Editing a minibinder against an SMI1/KNR4 family protein

The starting design was a 71-residue minibinder that laid two helices against the strands and loops of an SMI1/KNR4 family protein from Gammaproteobacteria. All structures were predicted, and every change in binding was computed from them rather than measured.

Target sequence: MKNIIQLWEDGLLPIKDAIYFSNGKSFLCKIVPYPTPCIEKNGDFDFSAFYEENKDEVTDIDKFREVKLANNCYCCIGEGSYGSEGFIAYLDGNKKLVWVLYSEESNPFINVSEYMADIIIVESSSNIRLRININNPVDLELAL

Starting design: GKTEEEKMILLIQLKDTLKSIPKVMPLKIKIKVAESDDPEEKIKIVKEVYEKQAKKAKNAVEKYKKKLEAN

The predicted pose of the binder on its target:
């Protein structure tokens, strides 16, 4: 019914830890902040099948920052409606969604900077820092 | 039930979440307040922000309670 692009345009995201691509592919990716920060990567999943069975599992988002990157695309960061959530979105030059990372427990993402070509650093309000290649976000790592 | 260490970790997690809720005002709200010429409308907008923050705090506490009850 709705795809990730339609949800994003409605200011909504699914409450499921993953990276969602505008082409419909999704990859399970969970940021686990406690007791020691780590990232759990659990492969592909089918967002459409998840959404059909879990239509009420959506969060309203609040956007905190949107920055223009050197490649003239954009990164938008913020939170959901449940207090502990964070998101990181990469948008094309027309501000259309390319991919979005949703985390249920990262706390809100509040800062983003371009570290080098195609690499961003994003920081949560509880000091979780991520290094992300905007062209390969699945390879994200915790940053010091 | 949960061990005392597990309970402590959950409490630290809740505390960090609650501390984060008031830190950043959404850009849309900053714009709405700046564009209003009406003091009554500005007060209404600010009140809505506090209500939203209170709801997020309630949601975080409920999530913490659910985690304490889970096996």
């Amino acid at each position: 019914m709705k795809n990730i692009i339609q949800l994003w345009e409605d200011g909504l995201l699914p409450i499921k830890d993953a990276i969602y691509f505008s082409n419909g592919k999704s990859f399970l990716c969970k940021i686990v902040p406690y007791p020691t920060p780590c990232i759990e990567k659990n492969g592909d999943f089918d967002f459409s099948a998840f959404y059909e069975e879990n239509k009420d599992e959506v969060t309203d988002i609040d956007k905190f920052r949107e920055v223009k990157l050197a490649n003239n695309c954009y990164c938008c960061i913020g939170e959901g409606s449940y207090g502990s959530e964070g998101f990181i979105a990469y948008l094309d030059g027309n501000k259309k969604l390319v991919w979005v990372l949703y985390s249920e427990e990262s706390n809100p993402f509040i800062n983003v900077s371009e570290y080098m070509a195609d690499i961003i650093i994003v920081e949560s309000s509880s000091n979780i820092r991520l290094r992300i290649n905007i062209n390969n976000p699945v390879d994200l790592e915790l940053a010091l | 039930g949960k061990t005392e260490e597990e309970k402590m970790i959950l409490l630290i997690q809740l505390k960090d979440t609650l501390k984060s809720i008031p830190k950043v005002m959404p850009l849309k709200i900053k714009i709405k307040v700046a564009e209003s010429d009406d003091p009554e409308e500005k007060i209404k907008i600010v009140k809505e922000v506090y209500e939203k923050q209170a709801k997020k705090a309630k949601n975080a506490v409920e999530k913490y309670k659910k985690k304490l009850e889970a096996n």

The binder's first helix ran from target Y34 and P35, past the G83–S84 loop, to a hydrophobic patch at target F64 and I110. The second helix presented lysines to the acidic target residues D62, E79, E104 and E105. This design was the first baseline, the running best on which each round's edits were made.

Round 1 combined K23T, V24F and A60I. Binder K23 had hydrogen-bonded to the backbone of target S125, V24 had rested on target F64 and I110, and A60 had grazed target Y82. Predicted affinity was lower, and the edits were dropped. No reliable pose emerged to explain why.

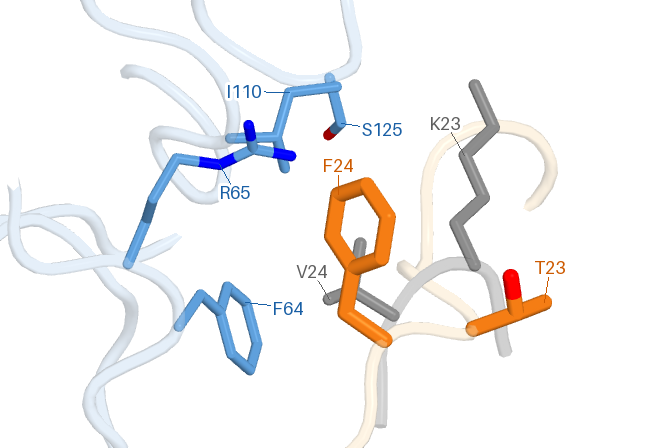
V24F and K23T near target F64, R65, I110 and S125, with old side chains gray, new ones orange and target residues blue. In every panel, a dashed line is a polar contact in that particular model; the description keeps to bonds found in a majority of the models.

In round 2, I9E replaced a contact with target P35, while K63M replaced a lysine bonded to target S84 and E104. The pair had much lower predicted affinity and was discarded. The variant could not be placed with confidence, so the loss of the lysine's polar bonds is only one possible cause.

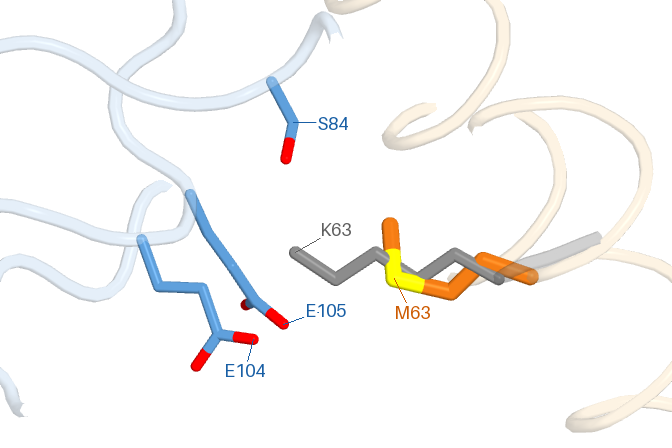
K63M laid onto the earlier design's pose, beside target S84, E104 and E105.

Round 3 made the single edit I31M, at a first-helix position with no steady target contact. Predicted affinity was higher, and this became the baseline. The methionine packed against target K63 and F64, probably because its longer, flexible side chain reached a surface that branched isoleucine could not.

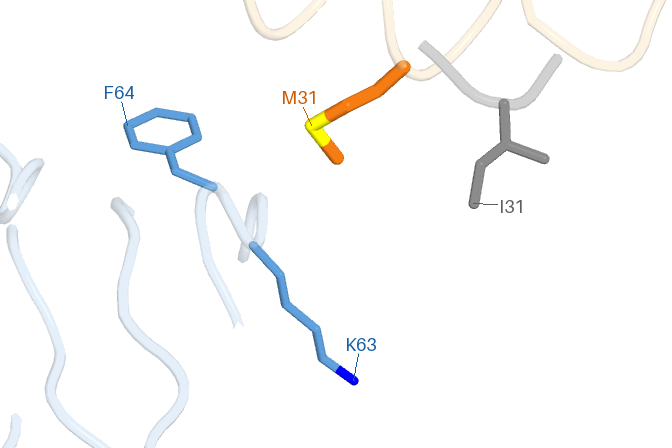
I31M beside target K63 and F64, with the old binder laid onto the new pose.

E41T and K42D, in round 4, altered second-helix residues that lay outside the interface. They gave higher predicted affinity and were kept. Neither new residue engaged the target, and although binder L27 gained a contact with target F64, any effect was presumably indirect.

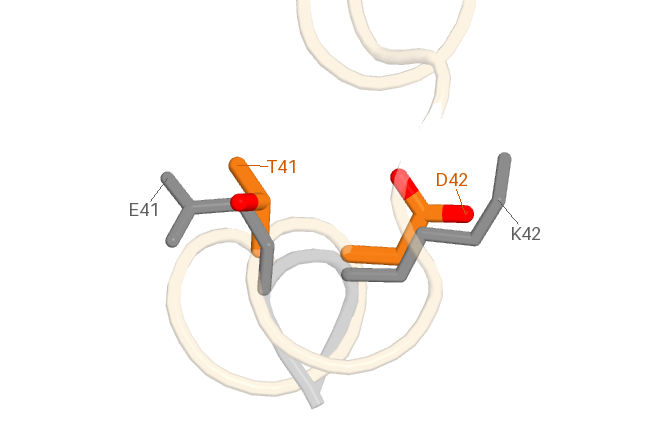
E41T and K42D, with the old binder laid onto the new pose and no target residue close enough to draw.

Round 5 joined D37K and D38S, in the binder's loop, with Q53S. Of the old residues, only Q53 had brushed the target, at E79. With higher predicted affinity, the variant became the baseline. None of the new residues made a lasting contact, so the interface did not explain the gain.

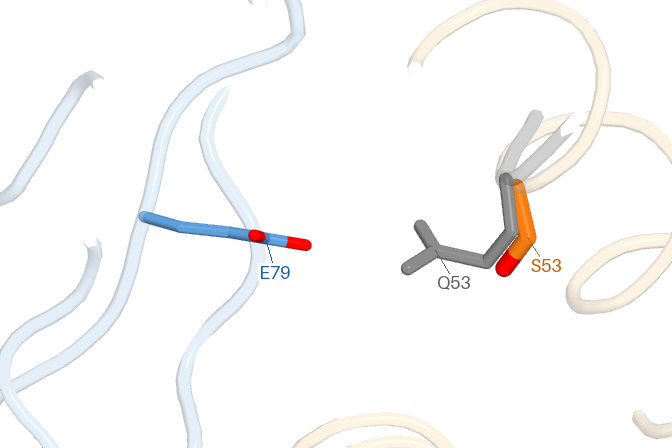
Q53S beside target E79.

Round 6 tried K23L, L27K and A60G. In the baseline, binder K23 lay against target I110, L27 lay against target F64 and I110, and A60 had no regular partner. Predicted affinity came out lower, and the baseline stood. Binder L23 met target S125, while K27 retained the old leucine's partners. A charge on this hydrophobic patch may have been costly, as may a glycine within a helix.

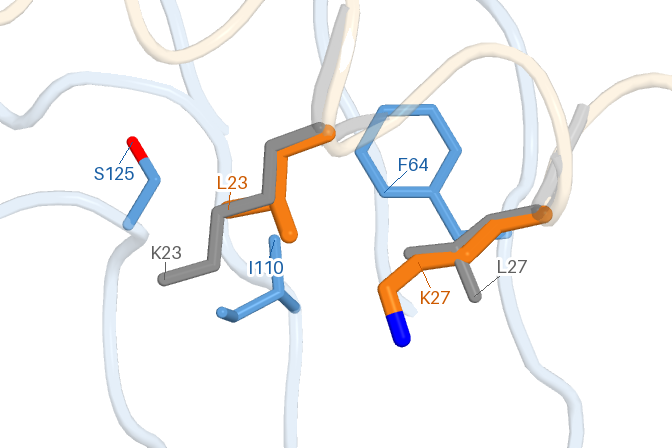
L27K and K23L with target F64, I110 and S125.

Round 7 tested K28R alone, replacing a lysine that packed against target D62 and F64 and formed salt bridges with D62 and E79. The edit lowered predicted affinity and was set aside. Arginine held on to target F64 and E79 but lost D62, a plausible cost in this baseline.

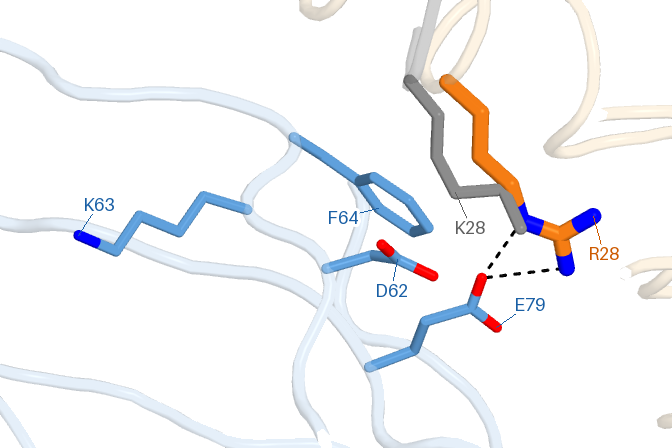
K28R with target D62, K63, F64 and E79.

Round 8 paired I12L with M31Q. Binder I12 had been at the edge of contact with target Y34, and M31 had leaned on target K63. Predicted affinity was much lower, so neither was retained. The leucine packed against target Y34, whereas the glutamine only skimmed target K63 and F64. Poorer packing at binder position 31 may have contributed, but the edits were not separated.

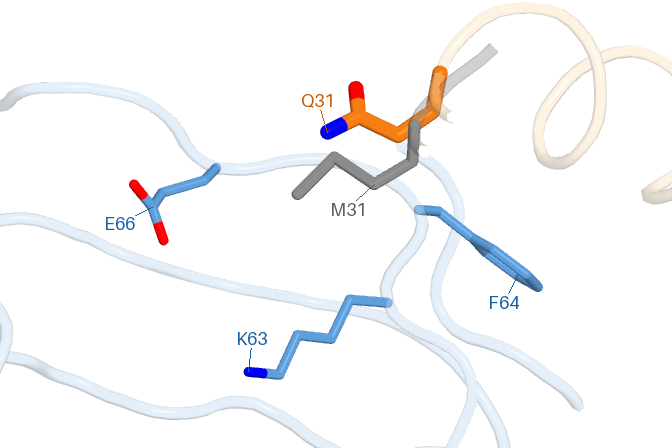
M31Q with target K63, F64 and E66.

In round 9, K28H and K67H replaced lysines that formed salt bridges, the former with target D62 and E79 and the latter with target E105. The result was far lower predicted affinity, leaving the baseline in place. There was no dependable pose, but histidine is shorter than lysine and mostly neutral, and would probably sustain those bridges poorly.

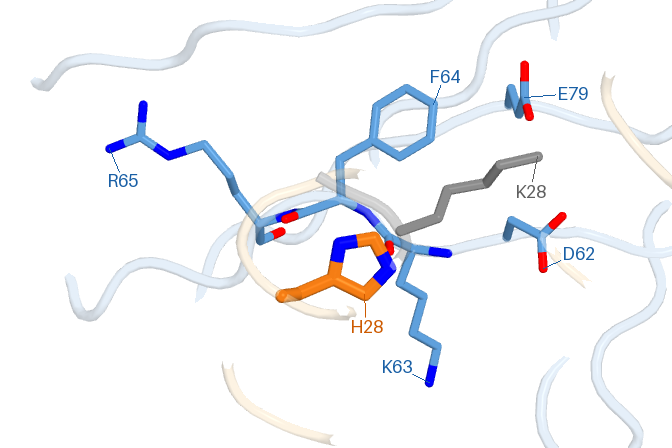
K28H laid onto the earlier design's pose, with target D62, K63, F64, R65 and E79.

Round 10 brought together Q13M, P26L and M31Q. Binder Q13 had rested on target Y34 and M31 on target K63, while P26 no longer had a consistent partner. Predicted affinity was about the same, and the edits were not adopted. Binder M13 spread across target P33, Y34 and E105, L26 stayed free, and Q31 hydrogen-bonded to target R65 and the F64 backbone. Losses elsewhere, including binder V24's contact with target F64, may have offset these gains.

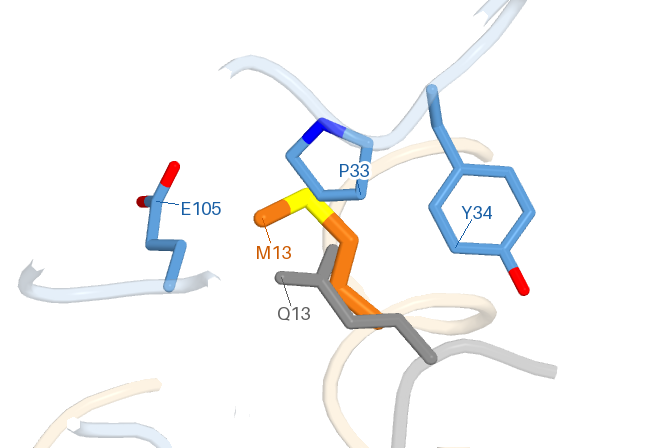
Q13M with target P33, Y34 and E105.

Round 11 repeated Q13M and P26L, now with K28R, at the lysine that met target D62, F64 and E79. Predicted affinity was higher, and all three entered the baseline. Binder M13 packed against target Y34 and E105, and L26 again had no steady partner. R28 now bridged both target D62 and E79, lay on F64, and hydrogen-bonded to the backbone of target D62 and K63. Since K28R alone had been unfavorable, the accompanying edits may have helped it settle, perhaps by removing a proline from the helix.

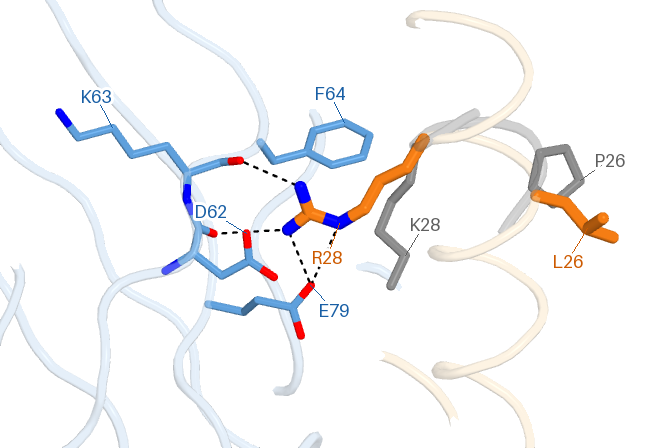
K28R and P26L with target D62, K63, F64 and E79, the old binder laid onto the new pose.

Round 12 introduced I9V, M13R and I21H. Binder I9 had lightly touched target Y34 and P35, M13 had covered target Y34 and E105, and I21 had sat on target G83. Lower predicted affinity ruled the set out. V9 packed against target Y34 and P35, and R13 gained a salt bridge to target E105, but H21 made no stable contact and binder D16 lost its hold on target Y34. These losses may have outweighed the new bridge.

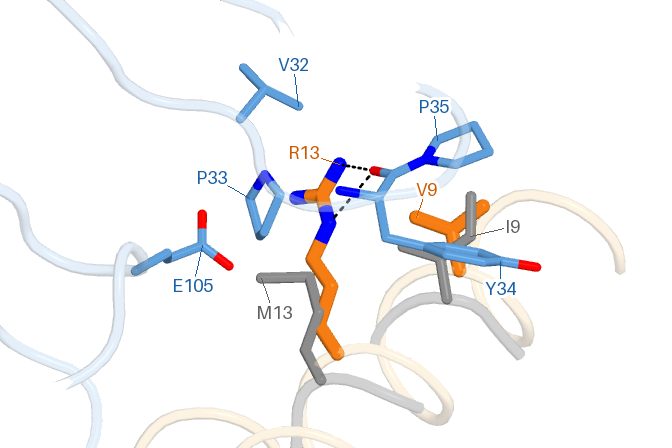
M13R and I9V with target V32, P33, Y34, P35 and E105.

T17S and L27W followed in round 13. Binder T17 had packed against target G83 and S84 and hydrogen-bonded to N107, and L27 had touched target F64. The variant was lower in predicted affinity and was not kept. Serine preserved the hydrogen bond but lost target G83, while tryptophan added target I110. The threonine's methyl group may have mattered, or the larger ring may have fitted poorly.

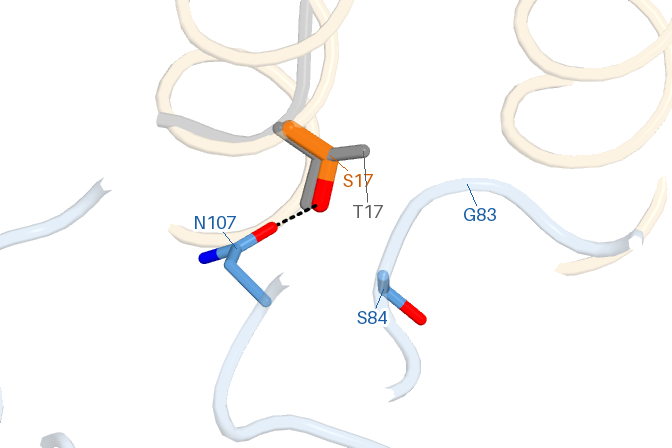
T17S with target G83, S84 and N107.

Round 14 made one edit, V24R, where valine had sat against target F64 and P108. Predicted affinity was far lower, and valine stayed. Arginine formed a salt bridge with target E79 and hydrogen bonds to N107 and the G83 backbone, yet it left F64, and binder D16, S20 and I21 also lost contacts. A long, charged side chain seems to have disturbed a site suited to a compact, nonpolar one.

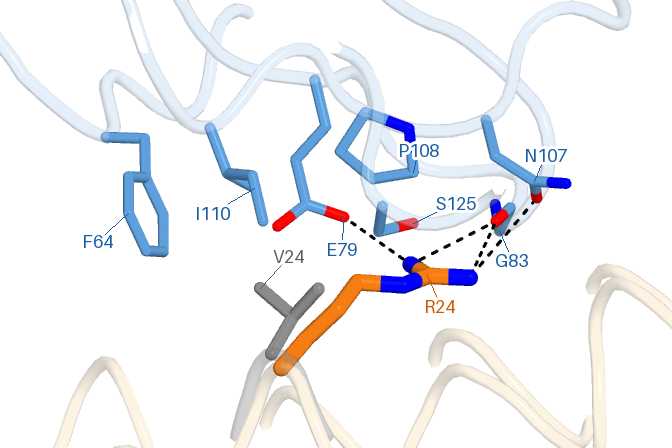
V24R with target F64, E79, G83, N107, P108, I110 and S125.

Round 15 combined I9K, T17Y and R28Y. Binder I9 had grazed target Y34 and P35, T17 had met target G83, S84 and N107, and R28 had engaged target D62, K63, F64 and E79. Together the edits gave lower predicted affinity and were dropped. K9 lay against target Y34. Y17 reached target P108 but lost the hydrogen bond to N107, and Y28 kept target F64 and E79 without either salt bridge. Aromatic packing was probably a poor exchange for those polar bonds.

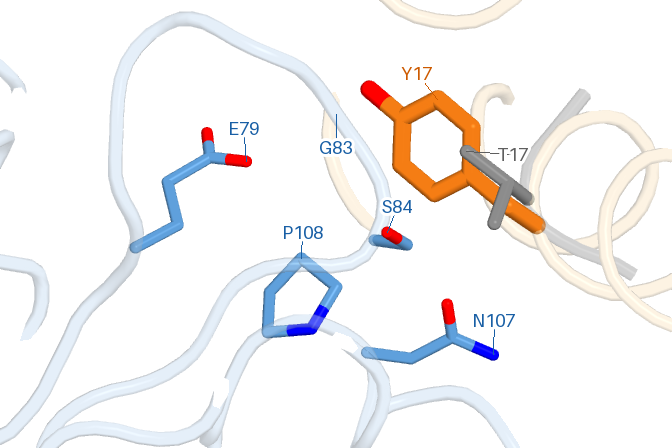
T17Y with target E79, G83, S84, N107 and P108.

Round 16 tested I12L, M31Q and S36N. Binder I12 had packed against target Y34 and M31 against target F64, while S36 lay off the interface. Predicted affinity was essentially unchanged, and the baseline was retained. L12 kept target Y34, Q31 hydrogen-bonded to the backbone of target F64, and N36 stayed unengaged. That hydrogen bond, present in round 10 but absent in round 8, may explain when glutamine was tolerated.

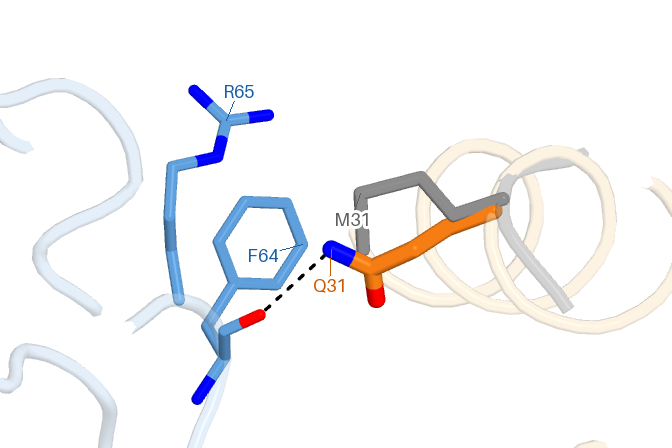
M31Q with target F64 and R65.

The best design was therefore that of round 11, with much higher predicted affinity than the start and a confidently modelled interface. It carried Q13M, P26L, K28R, I31M, D37K, D38S, E41T, K42D and Q53S.

Final design: GKTEEEKMILLIMLKDTLKSIPKVMLLRIKMKVAESKSPETDIKIVKEVYEKSAKKAKNAVEKYKKKLEAN

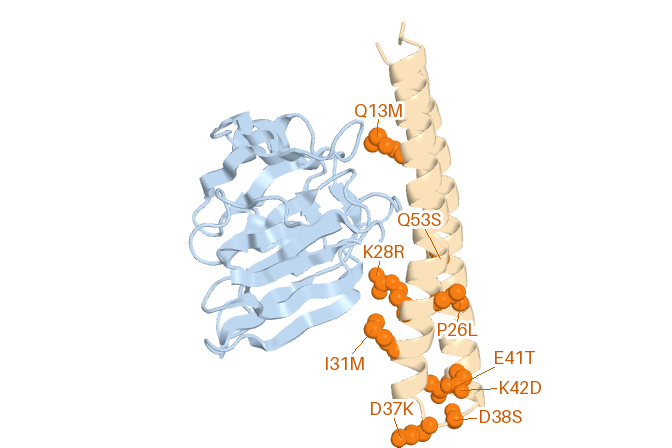
The final complex, with the target pale blue, the binder pale orange and side chains that differ from the start as orange spheres.

Overall, the predictions favored nonpolar cover for target F64, supplied by a compact binder V24, L27 and a flexible M31. At target Y34, they favored packing from binder I12 and M13 beside a hydrogen bond from D16. Between these patches, the small, polar binder T17 suited target G83, S84 and N107. They also favored long, positive side chains facing the acidic sites: binder R28, K52 and K56 at target D62 and E79, and binder K63 and K67 at target E104 and E105. Arginine at binder position 28 was favored only in company with M13 and L26.

The clearest thing to avoid, by these predictions, was a long, charged residue at binder position 24, even one that added polar bonds. Combined edits also argued, less directly, against removing the positive charge at binder positions 28, 63 and 67, replacing T17 with serine or tyrosine, or putting lysine or tryptophan at position 27.